Client: A leucine flanked by small residues sits in a loop of my target, a minor tail protein. How does my nanobody meet it?

The target sequence is: MAVGMTAYLANKLLDHVFRNVAYTPPAVVYFRPHIGDPGALGTANGSANTTRYAMSFGVAGASTAGQIALTNFPEHTLNATETITHGSIWDAASGGNCLITGQATVSKGGVSGDIIRLASDIVGITPIAA

The starting nanobody is: EVQLVESGGGLVQPGRSLTLSCAASGFTVYDYMMGWYRQAPGKQRELVAAIQYSVTDYADSVKGRFTISRDNAKNSIYLQMNSLRPEDTALYYCARMVGYDDDDDYFYWGQGTQVTVSS

Folding the sequences together gives this model.
């Protein structure tokens, strides 16, 4: 149903900022393609190819305050006839914690053996102070 | 040492209820994404329910019938299974779904507890 920051990431950031609890950043975050809403924990509707792809991001706020943008373009090979509609971002290549879920602006589909490229991804926390 | 011990499986008639339990040791269940998986004969293991903090997710086939819960004092998770159907027949596994380094980033699994739903 709803996509966005998971409870895991939200709680880690809140504890880090407001309770002086250390939060070790993941060395690498990973993208997982989905054929539907990943759910609140990121565990639903994964693509048949379970590979997660290392992501690289630019500096937060470089273009828009409170946003960070993908700088690489991973390629996902389909292992079935699927349409990729959603994604999730994880702190590990397998297992780990889901940090973010998101809905693709444009769904992309194909058959087994087809390659879907992640062309862009923007993650944000909206600044509301005026 | 991480250990997960499932219990509560059995033979039940369709429409009845069963509660599975998973006692964990060697780690604190609250700190991890925990889940129940099941595997029917000849099929792949599938996620049934997951919990992290107060957030839960369910497979579509069990929504409204199954409830995952956690008791932090007992370091345990549970699966309440209501309105059981023959297609729920499977070996049910408790899992810890989070690793904390690359060399150990796999799920930990219990031994499983058998649920058989038949008339």
């Amino acid at each position: 149903m709803a996509v966005g920051m998971t409870a895991y990431l939200a709680n880690k950031l809140l504890d880090h900022v407001f309770r002086n609890v250390a939060y070790t950043p993941p060395a690498v975050v990973y993208f997982r393609p989905h054929i539907g809403d990943p759910g609140a924990l990121g565990t639903a509707n994964g693509s048949a190819n379970t590979t997660r792809y290392a992501m690289s991001f630019g500096v937060a706020g470089a273009s828009t305050a409170g946003q960070i943008a993908l700088t690489n373009f991973p390629e996902h090979t389909l292992n079935a006839t699927e349409t990729i509609t959603h994604g999730s971002i994880w702190d590990a290549a397998s297992g780990g914690n889901c940090l973010i879920t998101g809905q693709a602006t444009v769904s992309k589909g194909g058959v087994s053996g087809d390659i879907i490229r992640l062309a862009s991804d923007i993650v944000g926390i909206t600044p509301i102070a005026a | 040492e991480v250990q997960l011990v499932e219990s509560g499986g059995g033979l039940v008639q369709p429409g009845r209820s069963l509660t599975l339990s998973c006692a964990a040791s060697g780690f604190t269940v609250y700190d991890y994404m925990m889940g129940w998986y099941r595997q029917a004969p000849g099929k792949q293991r599938e996620l049934v329910a997951a919990i992290q903090y107060s957030v839960t997710d369910y497979a579509d086939s069990v929504k409204g019938r199954f409830t995952i819960s956690r008791d932090n004092a007992k370091n345990s998770i549970y699966l309440q299974m209501n309105s059981l159907r023959p297609e729920d027949t499977a070996l049910y596994y408790c899992a810890r779904m989070v690793g904390y380094d690359d060399d150990d980033d796999y799920f930990y699994w219990g031994q499983g507890t058998q649920v058989t739903v038949s008339s």

Consultant: All structures and binding outcomes here come from computation, not measurement. That leucine is target L41, contacted by binder M33, Q52, V55 and D57. The binder's CDR2 also reaches the target helix around Y8, while CDR3 meets the target loop around G95. Numbering is sequential along each chain, not by an antibody scheme.

Client: What does the first round, Y53S with D105R, do?

Consultant: Binder Y53 lies against target A7, Y8 and N11, and the backbone of binder D105 hydrogen-bonds to target S94. The pair is predicted to impair binding severely. No reliable pose emerges; losing the ring against the helix may contribute, but neither mutation is tested alone.

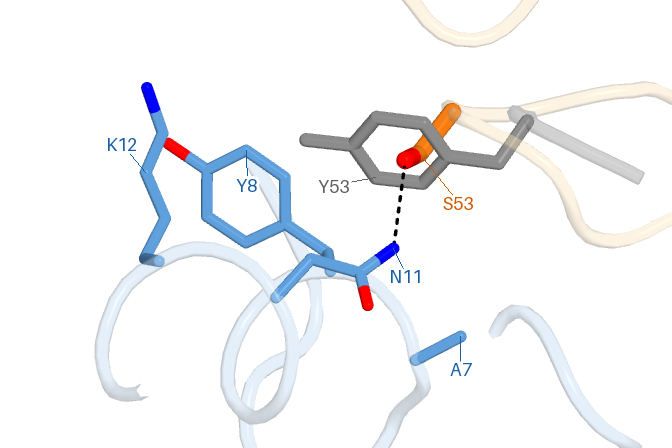
Y53S beside target A7, Y8 and N11, with the old side chain gray, the new one orange and target residues blue. Each close-up shows one of several predicted models, with close polar atoms joined by dashes; a bond that most other predictions lack is treated as absent in the text.

Client: And D57V alone?

Consultant: Binder D57 touches target G39, A40 and L41, hydrogen-bonding to the A40 and L41 backbone. Predicted binding is reduced. The pose is uncertain, but valine cannot accept hydrogen bonds from backbone amides with its side chain, a plausible cost.

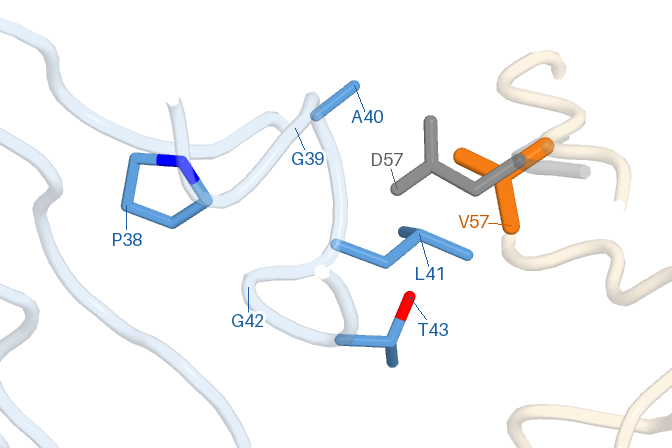
D57V beside target G39, A40 and L41.

Client: What about Y53W, D57G and D105N?

Consultant: The original residues meet the target's helix, L41 loop and S94, respectively. The combination is predicted to be roughly neutral, so the starting design stays. Binder W53 keeps target A7 and Y8, binder G57 only grazes target L41, and binder N105 reaches target G95 and G96. The pose shifts: binder Q52 loses target Y8 and N97, while binder D60 gains target N45 and binder Y100 gains the helix. These gains may offset the missing aspartate.

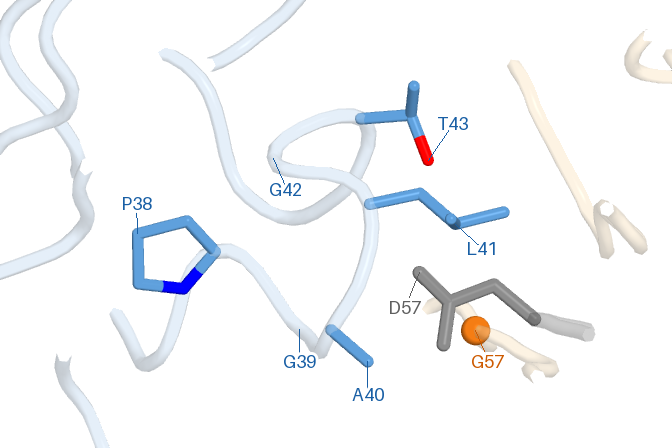
D57G beside target A40, L41 and G42.

Client: Suppose those positions become Y53D, D57E and D105N.

Consultant: The same helix and loop contacts are at stake, and this is expected to be a weaker binder. Without a dependable pose, I can only suggest that aspartate covers the helix poorly or glutamate is too long for the loop.

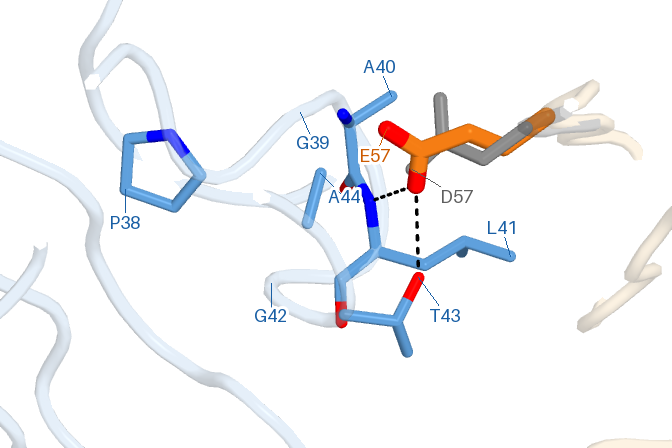
D57E alongside the target loop from P38 to A44.

Client: How do Q52N and V98H fare?

Consultant: Binder Q52 touches target Y8 and L41 and hydrogen-bonds to target N97; binder V98 rests on target G96. The pair is predicted to be strongly deleterious. Its placement is unresolved, though a shorter amide might fall short and histidine might crowd the loop.

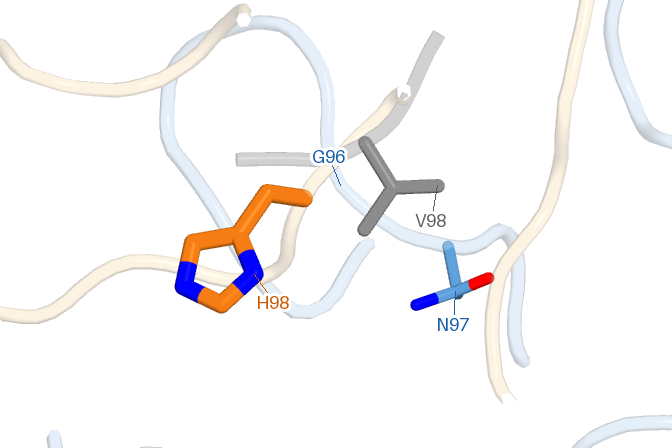
V98H near target G96 and N97.

Client: What happens with S54D and Y100S?

Consultant: Neither original residue contacts the target consistently. The pair is predicted to improve binding and becomes the best design so far. Binder S100 hydrogen-bonds to target Y8 and touches target D91, while binder D57 gains a bond to the target G42 backbone. Binder D54 still has no steady partner. The binder may settle more closely, but the credit cannot be divided.

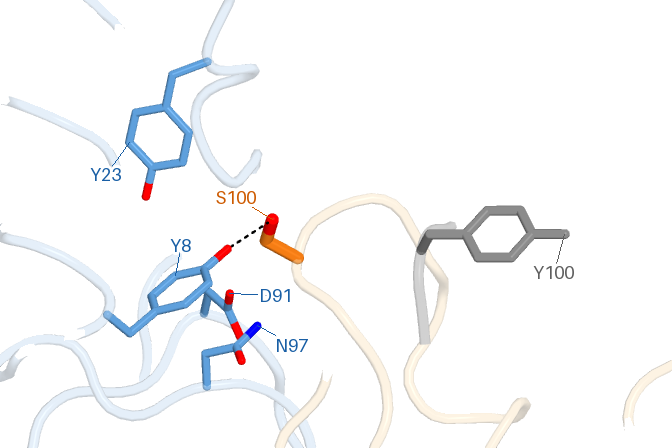
Y100S near target Y8 and D91, with the old binder laid onto the new pose.

Client: Building on that, what about M33S?

Consultant: Binder M33, in CDR1, lies against target L41 and W90. The variant is a poorer predicted binder. Serine merely brushes target N97, probably leaving those hydrophobic side chains less covered.

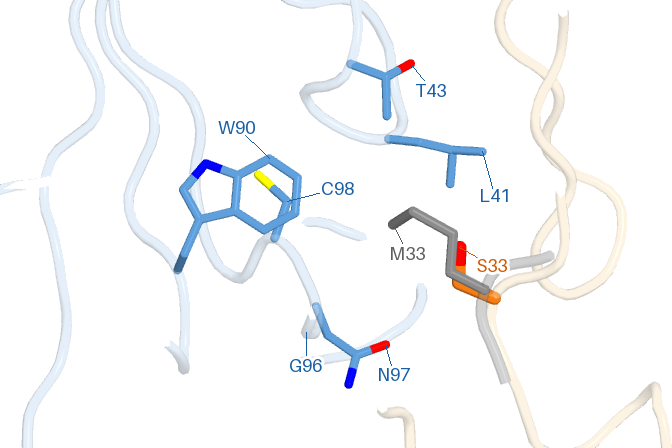
M33S near target L41, W90 and N97.

Client: And D57E, S100L and F107D together?

Consultant: Binder D57 now bonds along the target backbone from A40 to T43, binder S100 meets target Y8 and D91, and binder F107 covers target G95. Predicted binding is reduced, with no trustworthy pose. Lost hydrogen bonds or lost aromatic packing could each be responsible.

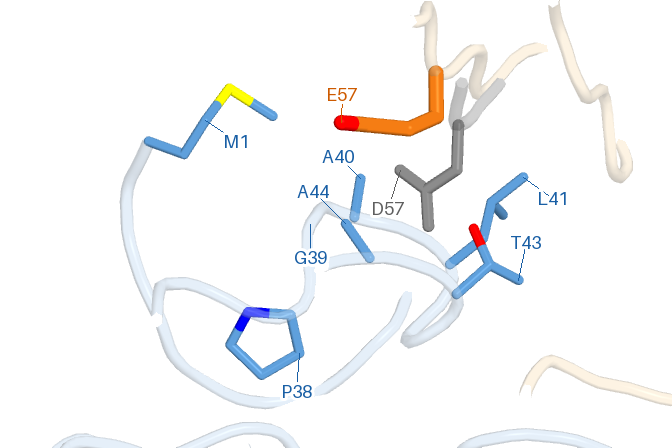
D57E near target A40, L41 and T43.

Client: What do D57M and G99Y give?

Consultant: Binder D57 holds the target's L41 loop, while binder G99 only skims target D91 and N97. This is expected to be a much weaker binder. No clear pose results; methionine lacks the carboxylate, and tyrosine may not fit where glycine sits.

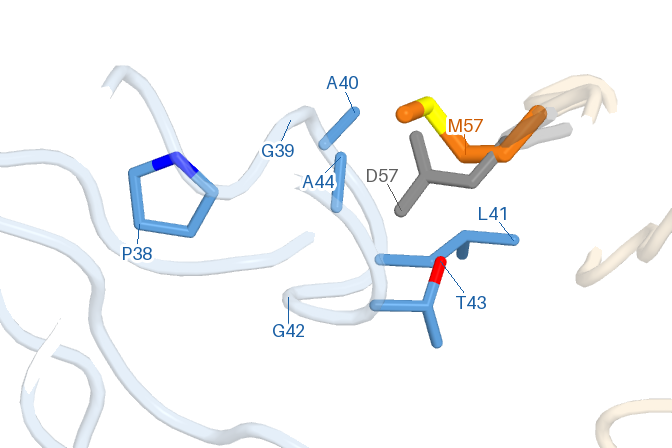
D57M beside the target loop around L41.

Client: How about T56I, M97N and S100Y?

Consultant: Binder T56 grazes target L41, binder M97 grazes target G95 and G96, and binder S100 meets target Y8 and D91. The combination is predicted to be beneficial and is carried forward. Binder I56 remains peripheral, but binder N97 contacts target G95 and hydrogen-bonds to the target G96 backbone. The restored binder Y100 lies along target T24, P25, P26 and D91, bonding to the T24 backbone. Aromatic rings suit proline surfaces, yet this tyrosine has no steady contact in the starting design, so its value probably depends on its neighbours.

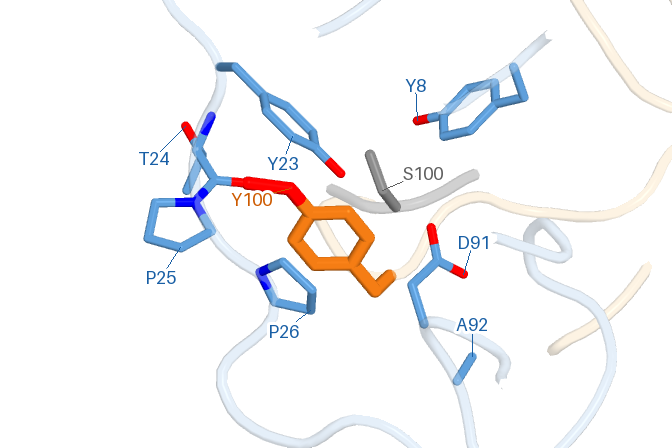
S100Y beside target T24, P25, P26 and D91.

Client: From there, what of D57E, N97L and Y100F?

Consultant: The existing residues all hydrogen-bond to target backbone, at the L41 loop, G96 and T24, respectively. Predicted binding is greatly reduced. The pose is unreliable, but leucine and phenylalanine remove polar groups and glutamate displaces one, which could disrupt those bonds.

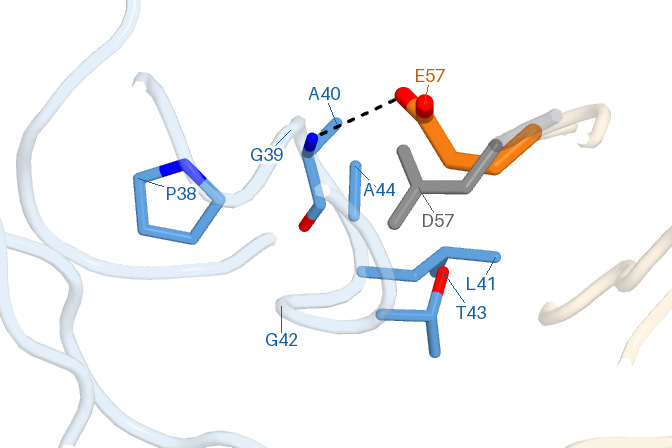
D57E beside target A40, L41, G42 and T43.

Client: What does F107D do by itself?

Consultant: Binder F107 rests on target G95. The mutation is predicted to impair binding sharply. Aspartate hardly reaches that glycine, binder Y100 loses its bond to target T24, and binder Y106 leaves target S94. A new salt bridge from binder D101 to target K12 and contact between binder Y53 and target N11 do not compensate. Glycine exposes flat backbone, which likely suits a ring better than a charge.

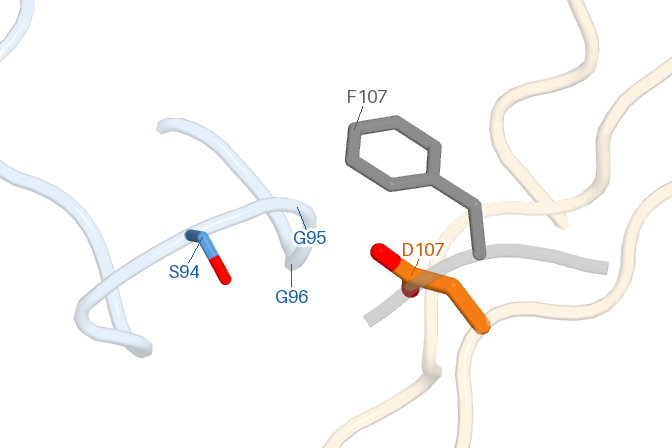
F107D near target S94, G95 and G96.

Client: And the round with D54T, D57E and Y100L?

Consultant: Binder D54 has no steady contact, D57 grips the target's L41 loop, and Y100 covers the target's proline patch. This is a far poorer predicted binder. Binder T54 stays unengaged, E57 keeps a hydrogen bond only to target A40, and binder L100 scarcely meets target T24. Binder Q52 and Y106 also lose packing. Thinner contact at both patches probably explains it.

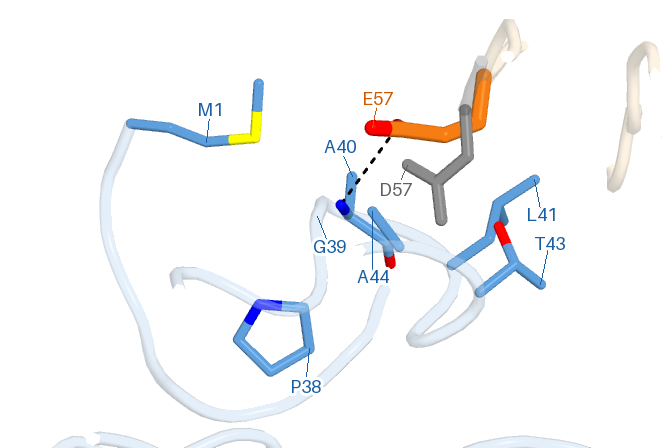
D57E near target G39, A40 and L41.

Client: What if D57E comes with N97G?

Consultant: Binder D57 and N97 bond to target backbone around L41 and at G96. The pair is predicted to be highly deleterious. Glutamate again bonds only to target A40, and glycine makes little contact. The pose moves, and the bonds from binder V98 to target G96 and binder Y100 to target T24 disappear, suggesting that the disruption spreads.

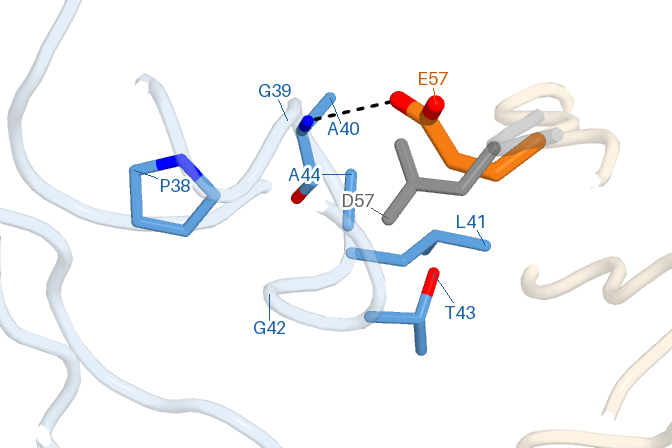
D57E alongside target G39 through T43.

Client: What about V98N alone?

Consultant: Binder V98 shares a backbone-to-backbone hydrogen bond with target G96. Predicted binding is greatly improved, making this the best design so far. Binder N98 keeps that bond, and binder Y53 regains target N11. These contacts do not explain so large a change; asparagine might favor a suitable CDR3 shape.

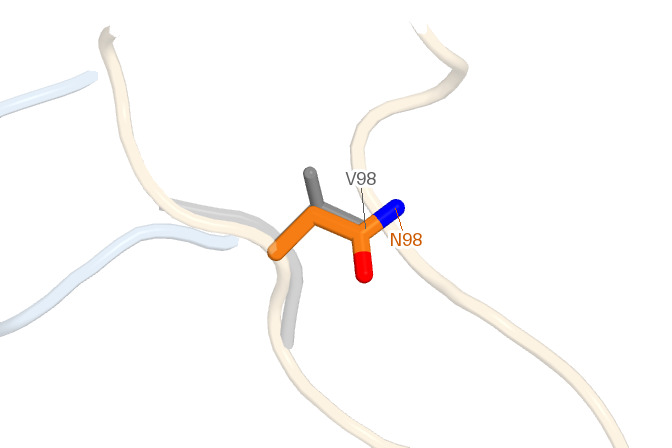
V98N, with no target residue close enough to be drawn.

Client: How do M33Y, A50T and D57W fare?

Consultant: Binder M33 contacts target L41, T43 and W90, binder A50 lightly meets target L41 and T43, and binder D57 bonds along that loop. The result is expected to be a far weaker binder. No convincing pose appears; all three replacements are larger, so crowding is plausible.

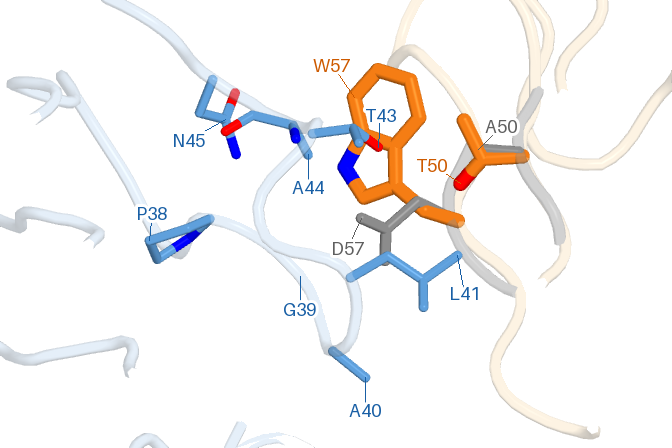
D57W and A50T near target L41 and T43, with the variant laid onto the earlier design's pose.

Client: And I56T with N97M?

Consultant: Binder I56 grazes target L41, and binder N97 touches target G95 and bonds to target G96. Restoring the starting residues is predicted to impair binding greatly. Threonine is just as peripheral, while methionine keeps the G95 contact but loses the hydrogen bond. That points to the asparagine, although the mutations are not separated.

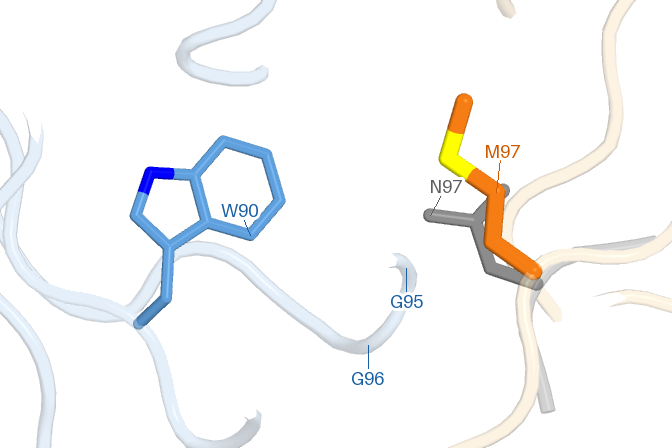
N97M near target W90, G95 and G96.

Client: Which design is best overall?

Consultant: The one carrying S54D, T56I, M97N and V98N, with binder position 100 back at tyrosine. It is expected to be a much stronger binder than the start, and its interface is confidently predicted.

Its sequence is: EVQLVESGGGLVQPGRSLTLSCAASGFTVYDYMMGWYRQAPGKQRELVAAIQYDVIDYADSVKGRFTISRDNAKNSIYLQMNSLRPEDTALYYCARNNGYDDDDDYFYWGQGTQVTVSS

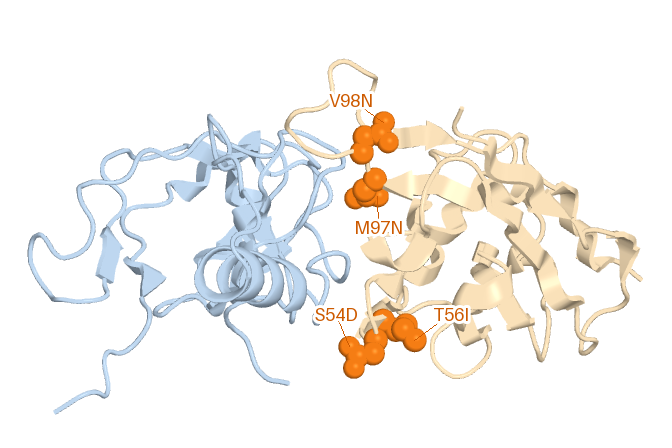
The whole final complex, with the target pale blue, the binder pale orange and side chains that differ from the start as orange spheres.

Client: So what does this target want from a binder?

Consultant: The predictions favor short polar side chains that bond to exposed target backbone: binder D57 along target A40 to T43, and binder N97 at target G96. They also favor asparagine at binder position 98, for less evident reasons. Around these they favor hydrophobic or aromatic cover: binder M33 on target L41 and W90, and binder F107 on target G95. Binder Y100 on the target prolines and binder Q52 and Y53 at the helix look useful too, though they only change alongside other positions.

The predictions argue against shrinking binder M33 to serine, replacing binder F107 with an acid, or stripping the amide from binder N97. At binder position 57, every variant with valine or a longer side chain is a poorer predicted binder, and glycine breaks even only with other mutations and a shifted pose.